# A study guide to a nanobody against a Roseateles lipoprotein

The target is the lipoprotein SmpA/OmlA domain-containing protein from the bacterium Roseateles; the sequence shown may be only one domain of it. The binder is a nanobody. Every structure here is a computer model, and whether a mutation helps, hurts or leaves binding unchanged is likewise computed, not measured. Residues are numbered sequentially along each chain, so antibody numbering schemes do not apply.

Target sequence: MSARRTRGPVSRRQLLLGLAALAAGCAMTPAIRHDQLSLLSKGQTPAQVQALLGLPPLAQRSLTVEGRTLELHRYVLMTGSQPEVYVLAYEWGRLLYWGSIPEFKRQADPDLVRAITMMVGV

Starting nanobody: EVQLVESGGGLVQTGDSLRLSCAASGSSSPPSAMAWFRQAPGKQRELVARVTNGLRTAYADFAKVRFTISRDTAKQTVYLQMSSLRPEDTAVYYCAVQVLGRDYWGQGTQVTVSS

Predicted starting complex, target first:
């Protein structure tokens, strides 16, 4: 196989900038801070949320529950030194709810409860 | 291809009622969910109400008392009955549907509530 797969014409500058971005992300922890939760509001798009939080989600999953299609985005939330899974739910591309796994499981909306159960396998 | 035709918007006075309708066509699969959203100038688009093909409904807090969503499955049409309208209800109202896991949006219909 020729160099196309290793077309490492990735310049050292581009590689260093990519590594610096990852290092900066690691230095800021790839987790949302508790104080950033106040930036969230219903109706925000995923792009708006990513801009506000400064992070992409760690994972995303689309689920259809009882005729509703929900998009779940997983983050890590740091409360002090304790990390916890934090999930943002979107419907029609608009932020509907956000919380920890236990908070989702306590929702009166049974479709949110079902969706989080499907996402985490419990 | 899914097509959404919204109607029923307009200029009304505080205290009036208005009924929005949205007909979905162009798909052999019926919508699994239909919804109304609204967007006032400078604000985020927000859910007003939704209804599933199982006829389960949900409402935003501001809509729970004054608005009623319903659907006619045979016509693939969703309605929003709005009562006791107030100036803060002024917005573009958008129909939205989900078909086979995909979202579709109407063009929006203006509702303006004057004092």
């Amino acid at each position: 196989m020729s160099a196309r797969r290793t077309r490492g014409p990735v310049s050292r500058r581009q590689l260093l900038l990519g590594l610096a971005a990852l290092a900066a992300g690691c230095a800021m922890t790839p987790a949302i801070r508790h104080d950033q939760l106040s930036l969230l509001s219903k109706g925000q798009t995923p792009a708006q949320v990513q801009a506000l939080l400064g992070l992409p989600p760690l994972a995303q999953r689309s689920l259809t529950v009882e005729g509703r299609t929900l998009e779940l985005h997983r983050y890590v939330l740091m409360t002090g030194s304790q990390p916890e899974v934090y999930v943002l739910a979107y419907e029609w591309g608009r932020l509907l709810y956000w919380g920890s796994i236990p908070e989702f499981k306590r929702q009166a909306d049974p479709d949110l409860v079902r969706a989080i159960t499907m996402m985490v396998g419990v | 291809e899914v097509q959404l035709v919204e109607s029923g918007g307009g200029l009304v006075q505080t205290g009036d009622s208005l009924r929005l309708s949205c007909a979905a066509s162009g798909s052999s699969s019926p919508p699994s969910a239909m919804a109304w959203f609204r967007q006032a100038p400078g604000k985020q688009r927000e859910l007003v109400a939704r209804v599933t093909n199982g006829l389960r409904t949900a409402y935003a807090d501001f809509a729970k008392v004054r608005f009623t969503i319903s659907r006619d499955t045979a016509k693939q049409t969703v309605y929003l009955q709005m009562s006791s309208l107030r100036p803060e209800d002024t917005a573009v109202y958008y129909c939205a549907v989900q078909v086979l896991g995909r979202d579709y949006w109407g063009q929006g219909t203006q509702v303006t509530v004057s004092s």

The modelled site on the target centers on Trp92, in a loop. Around it lie strand residues Arg68, Thr69, Glu91 and Arg94, the loop residues Glu66 and Gly67, and the helix residues Pro110 and Asp111. It therefore offers one large aromatic surface, exposed backbone and charges of both signs.

In the starting model, the nanobody's Ala33, Ala35, Ala96, Asp103 and Trp105 all rest against Trp92. Arg50 pairs with Glu91, and Arg56 with Asp111. Each design below is compared with the reference, meaning the best design so far; the starting nanobody is the first reference.

## Design 1: A35F, T52D, R56M, V97L

Q: Four mutations span the three binding loops. In CDR1, Ala35 lies against the target's Trp92. In CDR2, Thr52 contacts Arg68 and Arg56 forms a salt bridge with Asp111. In CDR3, the backbone of Val97 hydrogen-bonds to Trp92. What happens when all four change?

A: The design comes out far behind in the prediction, and the reference stays. The model finds no binding arrangement it trusts, so there are no new contacts to read. One plausible factor is that Met56 has no charge to offer Asp111, but the four mutations cannot be separated.

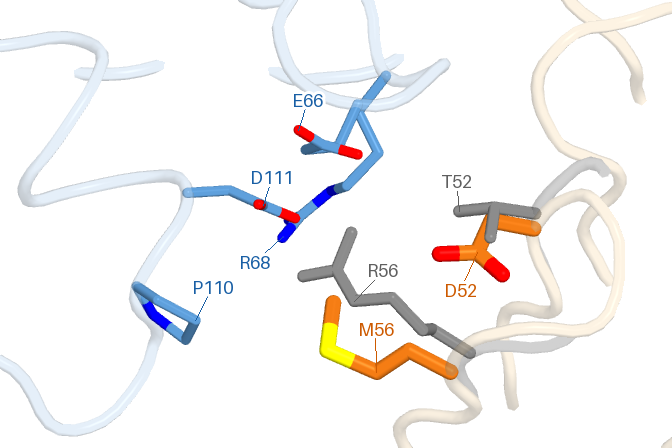
R56M and T52D, laid onto the earlier design's pose, near target residues Glu66, Arg68, Pro110 and Asp111; the old side chains are gray, the new ones orange and the target's blue. Dashes in these pictures mark polar contacts in a single prediction; the text counts only contacts that most of the models share.

## Design 2: S28T, Q98N, L100G

Q: Ser28 in CDR1 and Leu100 in CDR3 have no steady contact with the target. Gln98 in CDR3 hydrogen-bonds to the backbone of Thr69 and packs against Thr69 and Trp92. Does this trio help?

A: It scores above the reference, and all three mutations are carried forward. Asn98 still hydrogen-bonds to Thr69, though it gives up the packing, while the binder's Asp103 gains a hydrogen bond to Trp92. The shorter Asn may let the loop settle better, but this design alone cannot say which mutation matters.

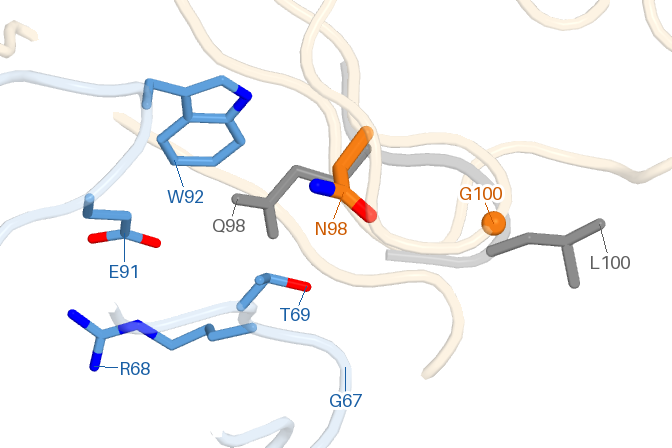
Q98N and L100G near target residues Gly67, Arg68, Thr69, Glu91 and Trp92.

## Design 3: S32N, T52S, A96S, G101N

Q: Ser32 in CDR1 hydrogen-bonds to the backbone of Gly67 and packs on that residue. Thr52 in CDR2 only grazes Glu66 and Arg68. In CDR3, Ala96 rests on Trp92, and Gly101 makes slight contact with Thr69. Can all four be exchanged for small polar residues?

A: Predicted affinity falls far below the reference, which is kept. The predicted complex is too uncertain to interpret residue by residue. Ser96 is more polar than Ala against the aromatic Trp92, which may contribute, but nothing isolates it.

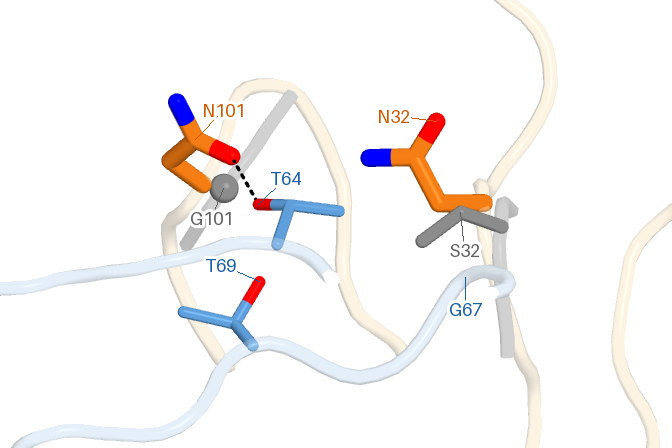
S32N and G101N near target residues Thr64, Gly67 and Thr69.

## Design 4: S32E, A35N, R50K

Q: Ser32 bonds to the Gly67 backbone, and Ala35 sits on Trp92. Arg50 in CDR2 packs on Arg68 and Trp92 and pairs with Glu91, despite the like charge of Arg68 close by. What do a longer acid, a polar amide and a different base do here?

A: The design is far inferior by the score, so the reference is unchanged. Again no reliable pose emerges. Lys50 keeps the positive charge, so loss of charge there is not the explanation; polar Asn35 facing Trp92 is one suspect among three.

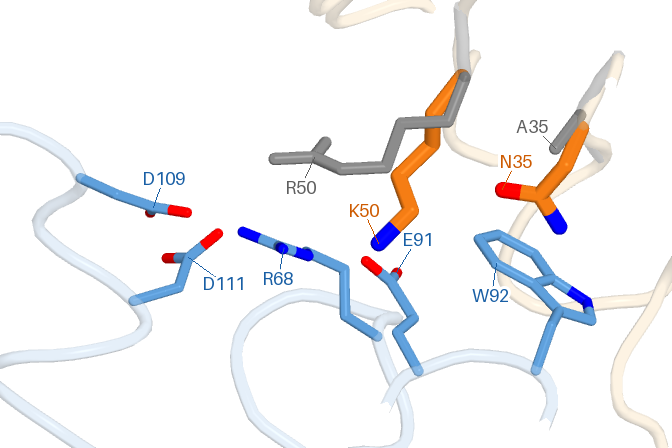
R50K and A35N, laid onto the earlier design's pose, near target residues Arg68, Glu91, Trp92, Asp109 and Asp111.

## Design 5: S32T, T52S, N98D, D103I

Q: Ser32 holds the Gly67 backbone, and Thr52 barely reaches Glu66 and Arg68. Asn98 hydrogen-bonds to Thr69, while Asp103 both hydrogen-bonds to and packs on Trp92. Which way does the prediction go?

A: This one scores below the reference, and none of its mutations is kept. Thr32 retains the Gly67 bond, Ser52 now packs on Gly67, and Asp98 keeps its bond to Thr69 while also touching Trp92. Arg56 gains a salt bridge with Glu66. Ile103 still packs on Trp92, but its side chain cannot hydrogen-bond, a likely though unproven part of the loss.

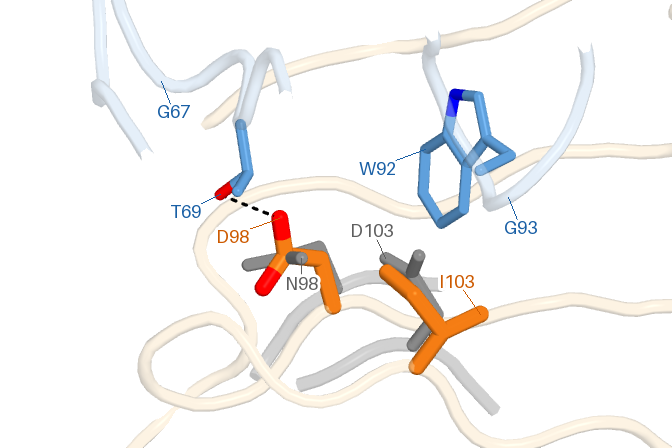
N98D and D103I near target residues Gly67, Thr69, Trp92 and Gly93.

## Design 6: N98Q

Q: This single mutation restores the starting Gln at position 98 in CDR3, where Asn98 hydrogen-bonds to Thr69. Is the longer amide better or worse?

A: The design falls behind in the prediction, and Asn98 stays. Gln98 actually touches more, bonding to Thr69 and its backbone and packing on Thr69 and Trp92. Elsewhere, however, Asp103 loses its hydrogen bond to Trp92, and Phe37 and Arg50 each lose a packing contact. The extra length may disturb these neighbors. Here the effect belongs to position 98 alone.

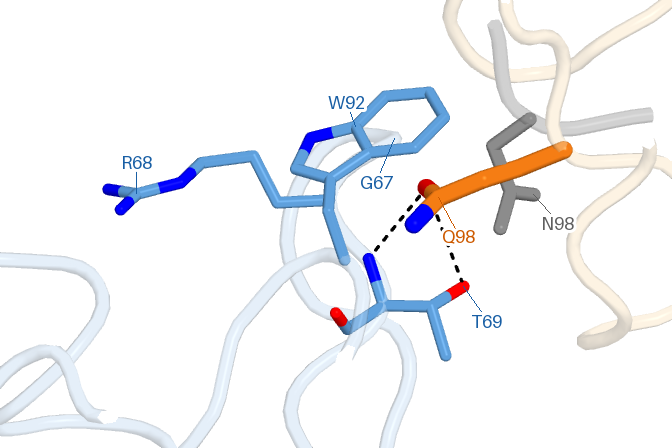
N98Q near target residues Gly67, Arg68, Thr69 and Trp92.

## Design 7: R56K, A96V, V97R, D103E

Q: Arg56 pairs with Asp111 and hydrogen-bonds to the backbone of Glu66. Ala96 and Asp103 lie on Trp92, with Asp103 also hydrogen-bonded to it, and Val97 just brushes it. Do these mutations, two of which preserve charge, suit the site?

A: Predicted affinity drops by a large margin, leaving the reference in place. The model cannot place this binder with confidence. Since Lys56 and Glu103 keep their charges, size may matter more, for instance the added bulk of Val96 beside Trp92. The mixture leaves that open.

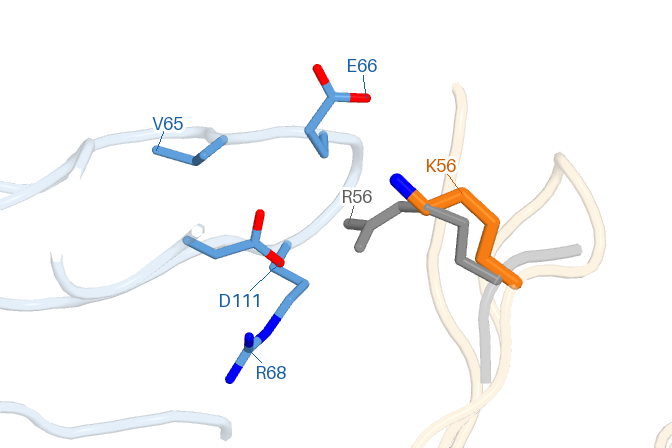
R56K, laid onto the earlier design's pose, near target residues Val65, Glu66, Arg68 and Asp111.

## Design 8: D103Y

Q: Asp103, near the end of CDR3, hydrogen-bonds to Trp92 and packs on it. What does a large aromatic residue with a hydroxyl do in its place?

A: It comes out ahead in the prediction, and Tyr103 enters the reference. Its side chain hydrogen-bonds to the backbones of Thr69 and Trp92 and packs on Trp92, which Asn98 now touches too. Some packing by Phe37, Gln44 and Arg50 disappears. A plausible reason is that Tyr offers both an aromatic face and a polar group beside Trp92.

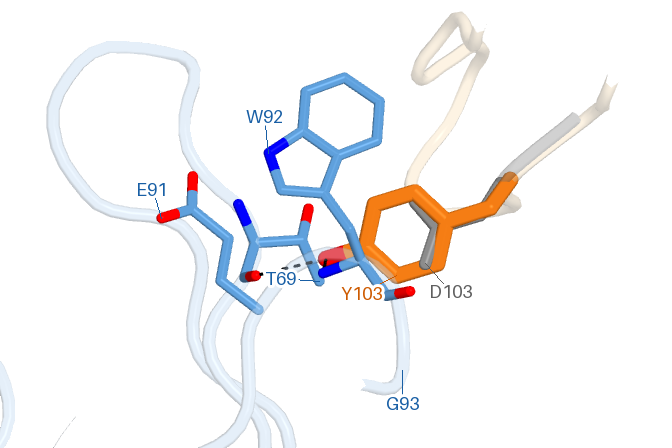
D103Y near target residues Thr69, Glu91, Trp92 and Gly93.

## Design 9: S32D

Q: Ser32 in CDR1 hydrogen-bonds to the backbone of Gly67 and packs on it. What follows when only this residue changes, to an acid?

A: By the score the design is inferior, so Ser32 remains. Asp32 still packs on Gly67 but no longer makes the hydrogen bond. Losing that bond is the simplest explanation in this setting.

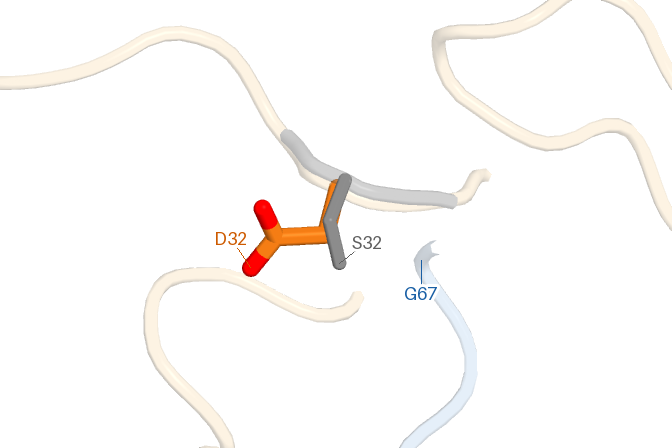
S32D near target residue Gly67.

## Design 10: S29I, N98Q, G100L, Y103D

Q: Three of these mutations restore starting residues, at 98, 100 and 103. Asn98 bonds to Thr69 and packs on Trp92; Tyr103 bonds to the backbones of Thr69 and Trp92 and packs on Trp92. Ser29 and Gly100 have no steady target contact. Does the reversal cost anything?

A: It costs a great deal: the design scores far below the reference, which stands. Gln98 bonds to the Thr69 backbone and packs on Thr69 and Trp92, and Arg50 gains a salt bridge with Glu91. Asp103, though, only packs on Trp92. Losing Tyr103's hydrogen bonds may weigh heavily, but four mutations share the result.

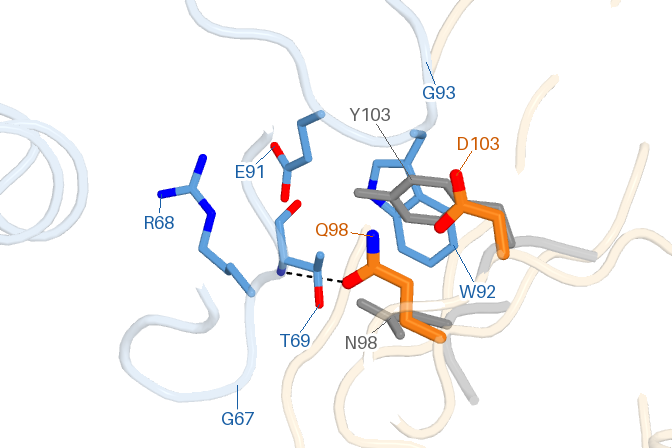
N98Q and Y103D near target residues Gly67, Arg68, Thr69, Glu91, Trp92 and Gly93.

## Design 11: A35V, R50I, Y103F

Q: Ala35 packs on Trp92, Arg50 on Arg68, and Tyr103 on Trp92 with bonds to the Thr69 and Trp92 backbones. Can greasier side chains take over?

A: The prediction puts this design far behind, and nothing is adopted. No dependable pose is available for comparison. Phe103 keeps the ring but lacks the hydroxyl, so it cannot replace Tyr103's hydrogen bonds; that may be one cause, inseparable from the other two mutations.

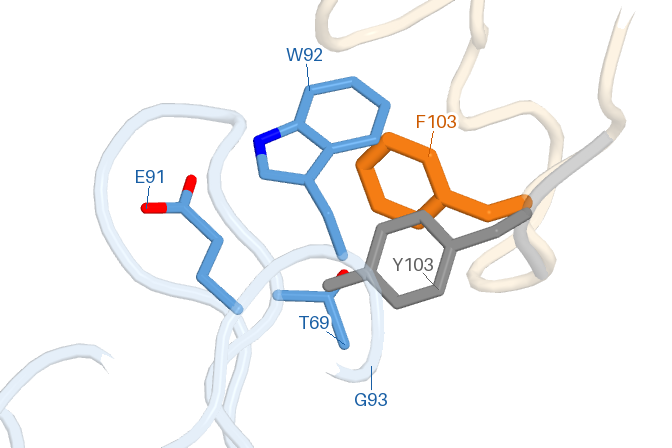
Y103F, laid onto the earlier design's pose, near target residues Thr69, Glu91, Trp92 and Gly93.

## Design 12: G101H

Q: Gly101 in CDR3 lightly touches Thr69. Does a larger side chain that can hydrogen-bond improve this spot?

A: Predicted affinity falls, and Gly101 is retained. His101 does reach new ground, bonding to Ser62 and Thr64 and packing on Ser62 and Thr69. These added contacts do not explain the loss; perhaps the bulk strains a loop that suits Gly.

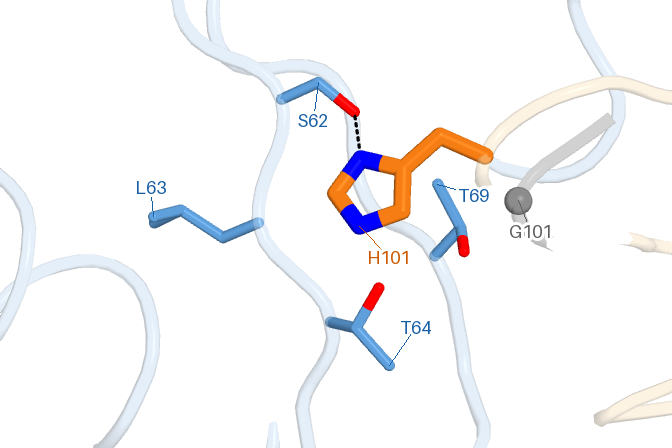
G101H near target residues Ser62, Leu63, Thr64 and Thr69.

## Design 13: S32T

Q: Ser32 bonds to the Gly67 backbone and packs on Gly67. Thr keeps the hydroxyl and adds a methyl group. Is the difference noticeable?

A: Hardly: the design scores level with the reference, and Ser32 stays. Thr32 makes the same contacts with Gly67, although Trp105 loses its packing on Trp92. The shared hydroxyl probably accounts for the similarity.

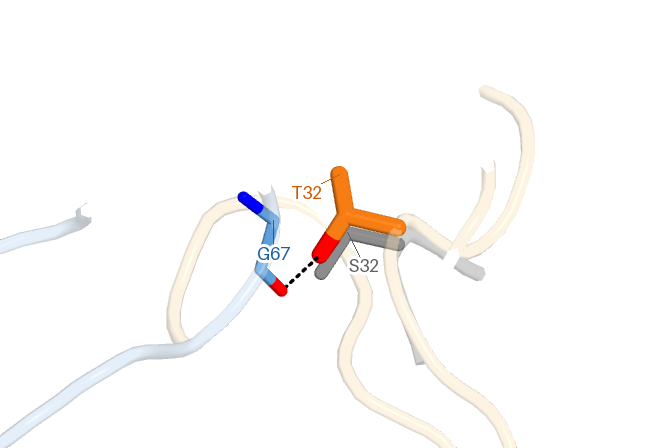
S32T near target residue Gly67.

## Design 14: M34I, R56K, A96I, G101A

Q: Met34 in CDR1 skims Trp92. Arg56 packs on Glu66 and pairs with Asp111, Ala96 rests on Trp92, and Gly101 lightly meets Thr69. What does this set of fairly conservative mutations do?

A: The design is inferior by a wide margin in the score, and the reference holds. The model gives no trustworthy interface. Ile96 is much bulkier than Ala beside Trp92, a possible source of crowding, though its three companions may share the blame.

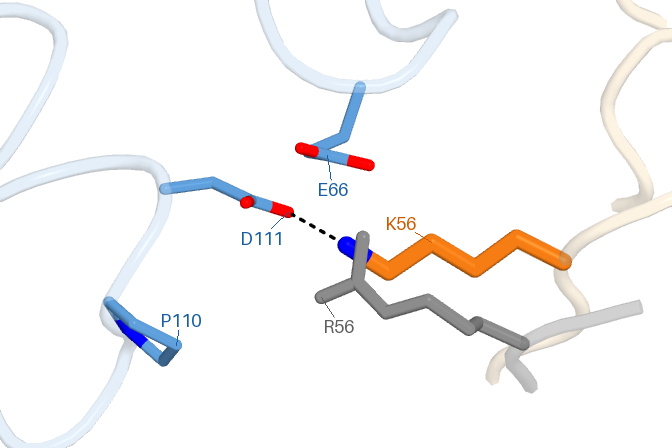
R56K near target residues Glu66, Pro110 and Asp111.

## Design 15: R56Y, A96F, Y103F

Q: Arg56 pairs with Asp111 and packs on Glu66, Ala96 sits on Trp92, and Tyr103 packs on Trp92 while bonding to nearby backbone. Does a more aromatic interface suit this site?

A: Not in the prediction, where it lands far below the reference and changes nothing. Its pose is too doubtful to yield contacts. Tyr56 lacks the positive charge that Arg offers Asp111, which may matter, but the effect cannot be pinned on one position.

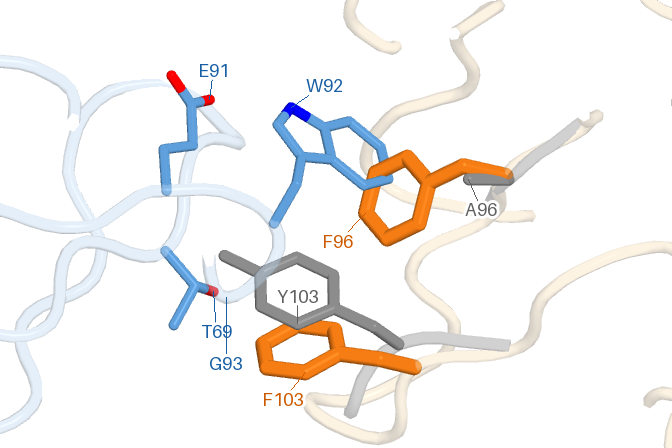
Y103F and A96F, laid onto the earlier design's pose, near target residues Thr69, Glu91, Trp92 and Gly93.

## Design 16: S32A, R50Y, V97Y, Y103K

Q: Ser32 bonds to the Gly67 backbone, Arg50 packs on Arg68, Val97 grazes Trp92, and Tyr103 bonds to the Thr69 and Trp92 backbones and packs on Trp92. How does the interface take four such changes?

A: Badly, by the computed ranking: the design trails far behind, and the reference is untouched. No credible pose results. Tyr97 is far larger than Val, so crowding near Trp92 is one possibility among several.

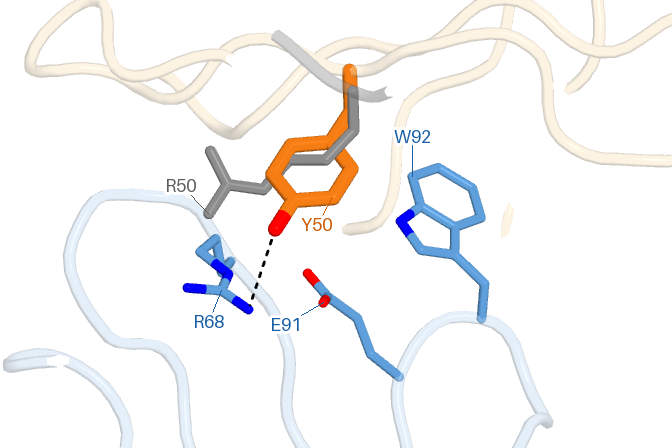
R50Y near target residues Arg68, Glu91 and Trp92.

## Design 17: S32N, N53I, T57I, Y103D

Q: Ser32 and Tyr103 both hydrogen-bond to target backbone, at Gly67 and at Thr69 and Trp92 respectively. In CDR2, Asn53 barely meets Gly67, and Thr57 has no steady contact. Does this combination advance?

A: It scores below the reference and is set aside. Asn32 only skims Gly67 and Thr69, Ile53 and Ile57 have no steady contact, and Asp103 packs on Trp92. Arg50 gains a salt bridge with Glu91, and Thr52 packs on Gly67. The hydrogen bonds lost at 32 and 103 may outweigh those gains.

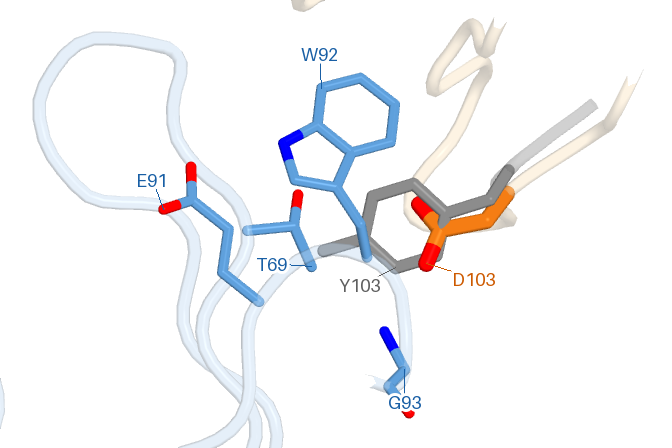
Y103D near target residues Thr69, Glu91, Trp92 and Gly93.

## Design 18: S32D, N53F, A58G, Y103D

Q: Here Ser32 and Tyr103, with the backbone hydrogen bonds just described, both become Asp. In CDR2, Asn53 slightly touches Gly67, and Ala58 has no steady contact. What does this group do together?

A: Its predicted affinity rises above the reference, and all four mutations are carried forward, returning position 103 to its starting Asp. Asp32 packs on Gly67; Asp103 packs on Trp92 and hydrogen-bonds to it. Phe37 regains packing on Arg94 and Gln44 on Gly43, while Gln44 loses its bond to Gln48. Phe53 and Gly58 show no steady contact. The contacts do not fully explain the gain, and no single mutation can claim it.

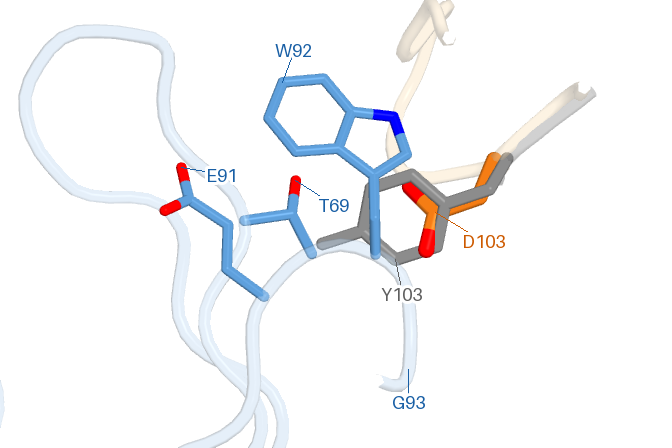
Y103D near target residues Thr69, Glu91, Trp92 and Gly93.

## Design 19: D32N, R56L, N98Q

Q: Asp32 packs on Gly67. Arg56 packs on Glu66 and pairs with Asp111, with the like-charged Arg114 nearby. Asn98 bonds to Thr69 and packs on Trp92. Can the reference absorb these three mutations?

A: The design comes out far behind in the prediction, and the reference survives intact. Asn32 gains a hydrogen bond to the Gly67 backbone, but Leu56 only packs on Glu66 and Gln98 only on Trp92. Val97 and Asp103 also lose their hydrogen bonds to Trp92. Uncharged Leu56 cannot pair with Asp111, a likely contributor, though not an isolated one.

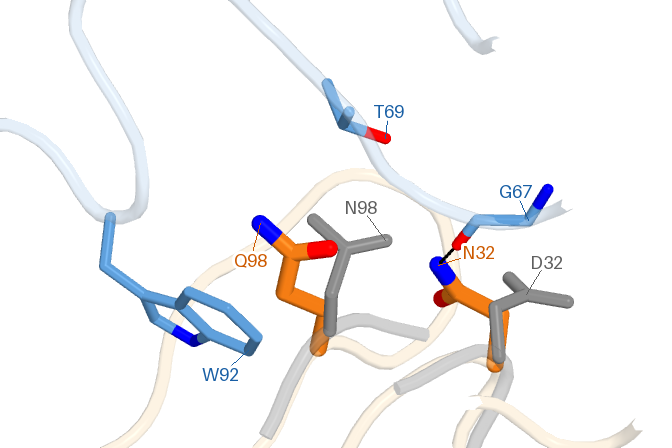
N98Q and D32N near target residues Gly67, Thr69 and Trp92.

## The final design

The best design overall is the one that emerges from Design 18. Relative to the starting nanobody it carries S28T, S32D, N53F, A58G, Q98N and L100G, and it ranks far above that start in the prediction, with a confidently modelled interface.

Final nanobody: EVQLVESGGGLVQTGDSLRLSCAASGSTSPPDAMAWFRQAPGKQRELVARVTFGLRTGYADFAKVRFTISRDTAKQTVYLQMSSLRPEDTAVYYCAVNVGGRDYWGQGTQVTVSS

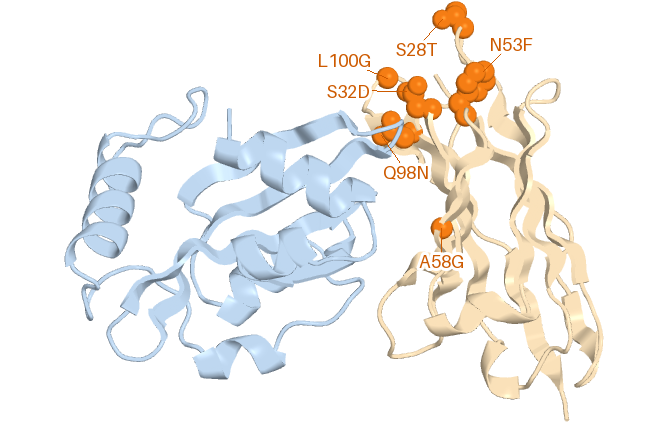
The whole final complex, with the target pale blue, the binder pale orange and the side chains that differ from the start shown as orange spheres.

## What this target wants from a binder

The predictions favor a binder built around the target's Trp92. Small Ala residues at 35 and 96 fit against it; every design that replaces either one fares far worse, whether with larger or more polar side chains, though always alongside other mutations.

Position 98 gives the clearest lesson. Asn is favored over Gln, which loses even when changed alone despite making more contacts. Gly101 also looks worth keeping, since His alone lowers the predicted affinity.

Arg appears to suit positions 50 and 56, near the acidic Glu91 and Asp111. All replacements there, including Lys, sit in designs that fall far behind, but none is tested alone.

Positions 103 and 32 depend on their surroundings. Tyr103 beats Asp103 in one setting, yet Asp103 returns in the best design; a side chain that can hydrogen-bond near Trp92 seems useful, while Ile, Phe, Lys and Glu appear only in losing groups. At 32, Ser and Thr are interchangeable in the one direct comparison, and Asp loses alone but belongs to the winning combination.

The predictions therefore advise against crowding Trp92, removing the Arg charges, or judging a mutation by its number of contacts alone.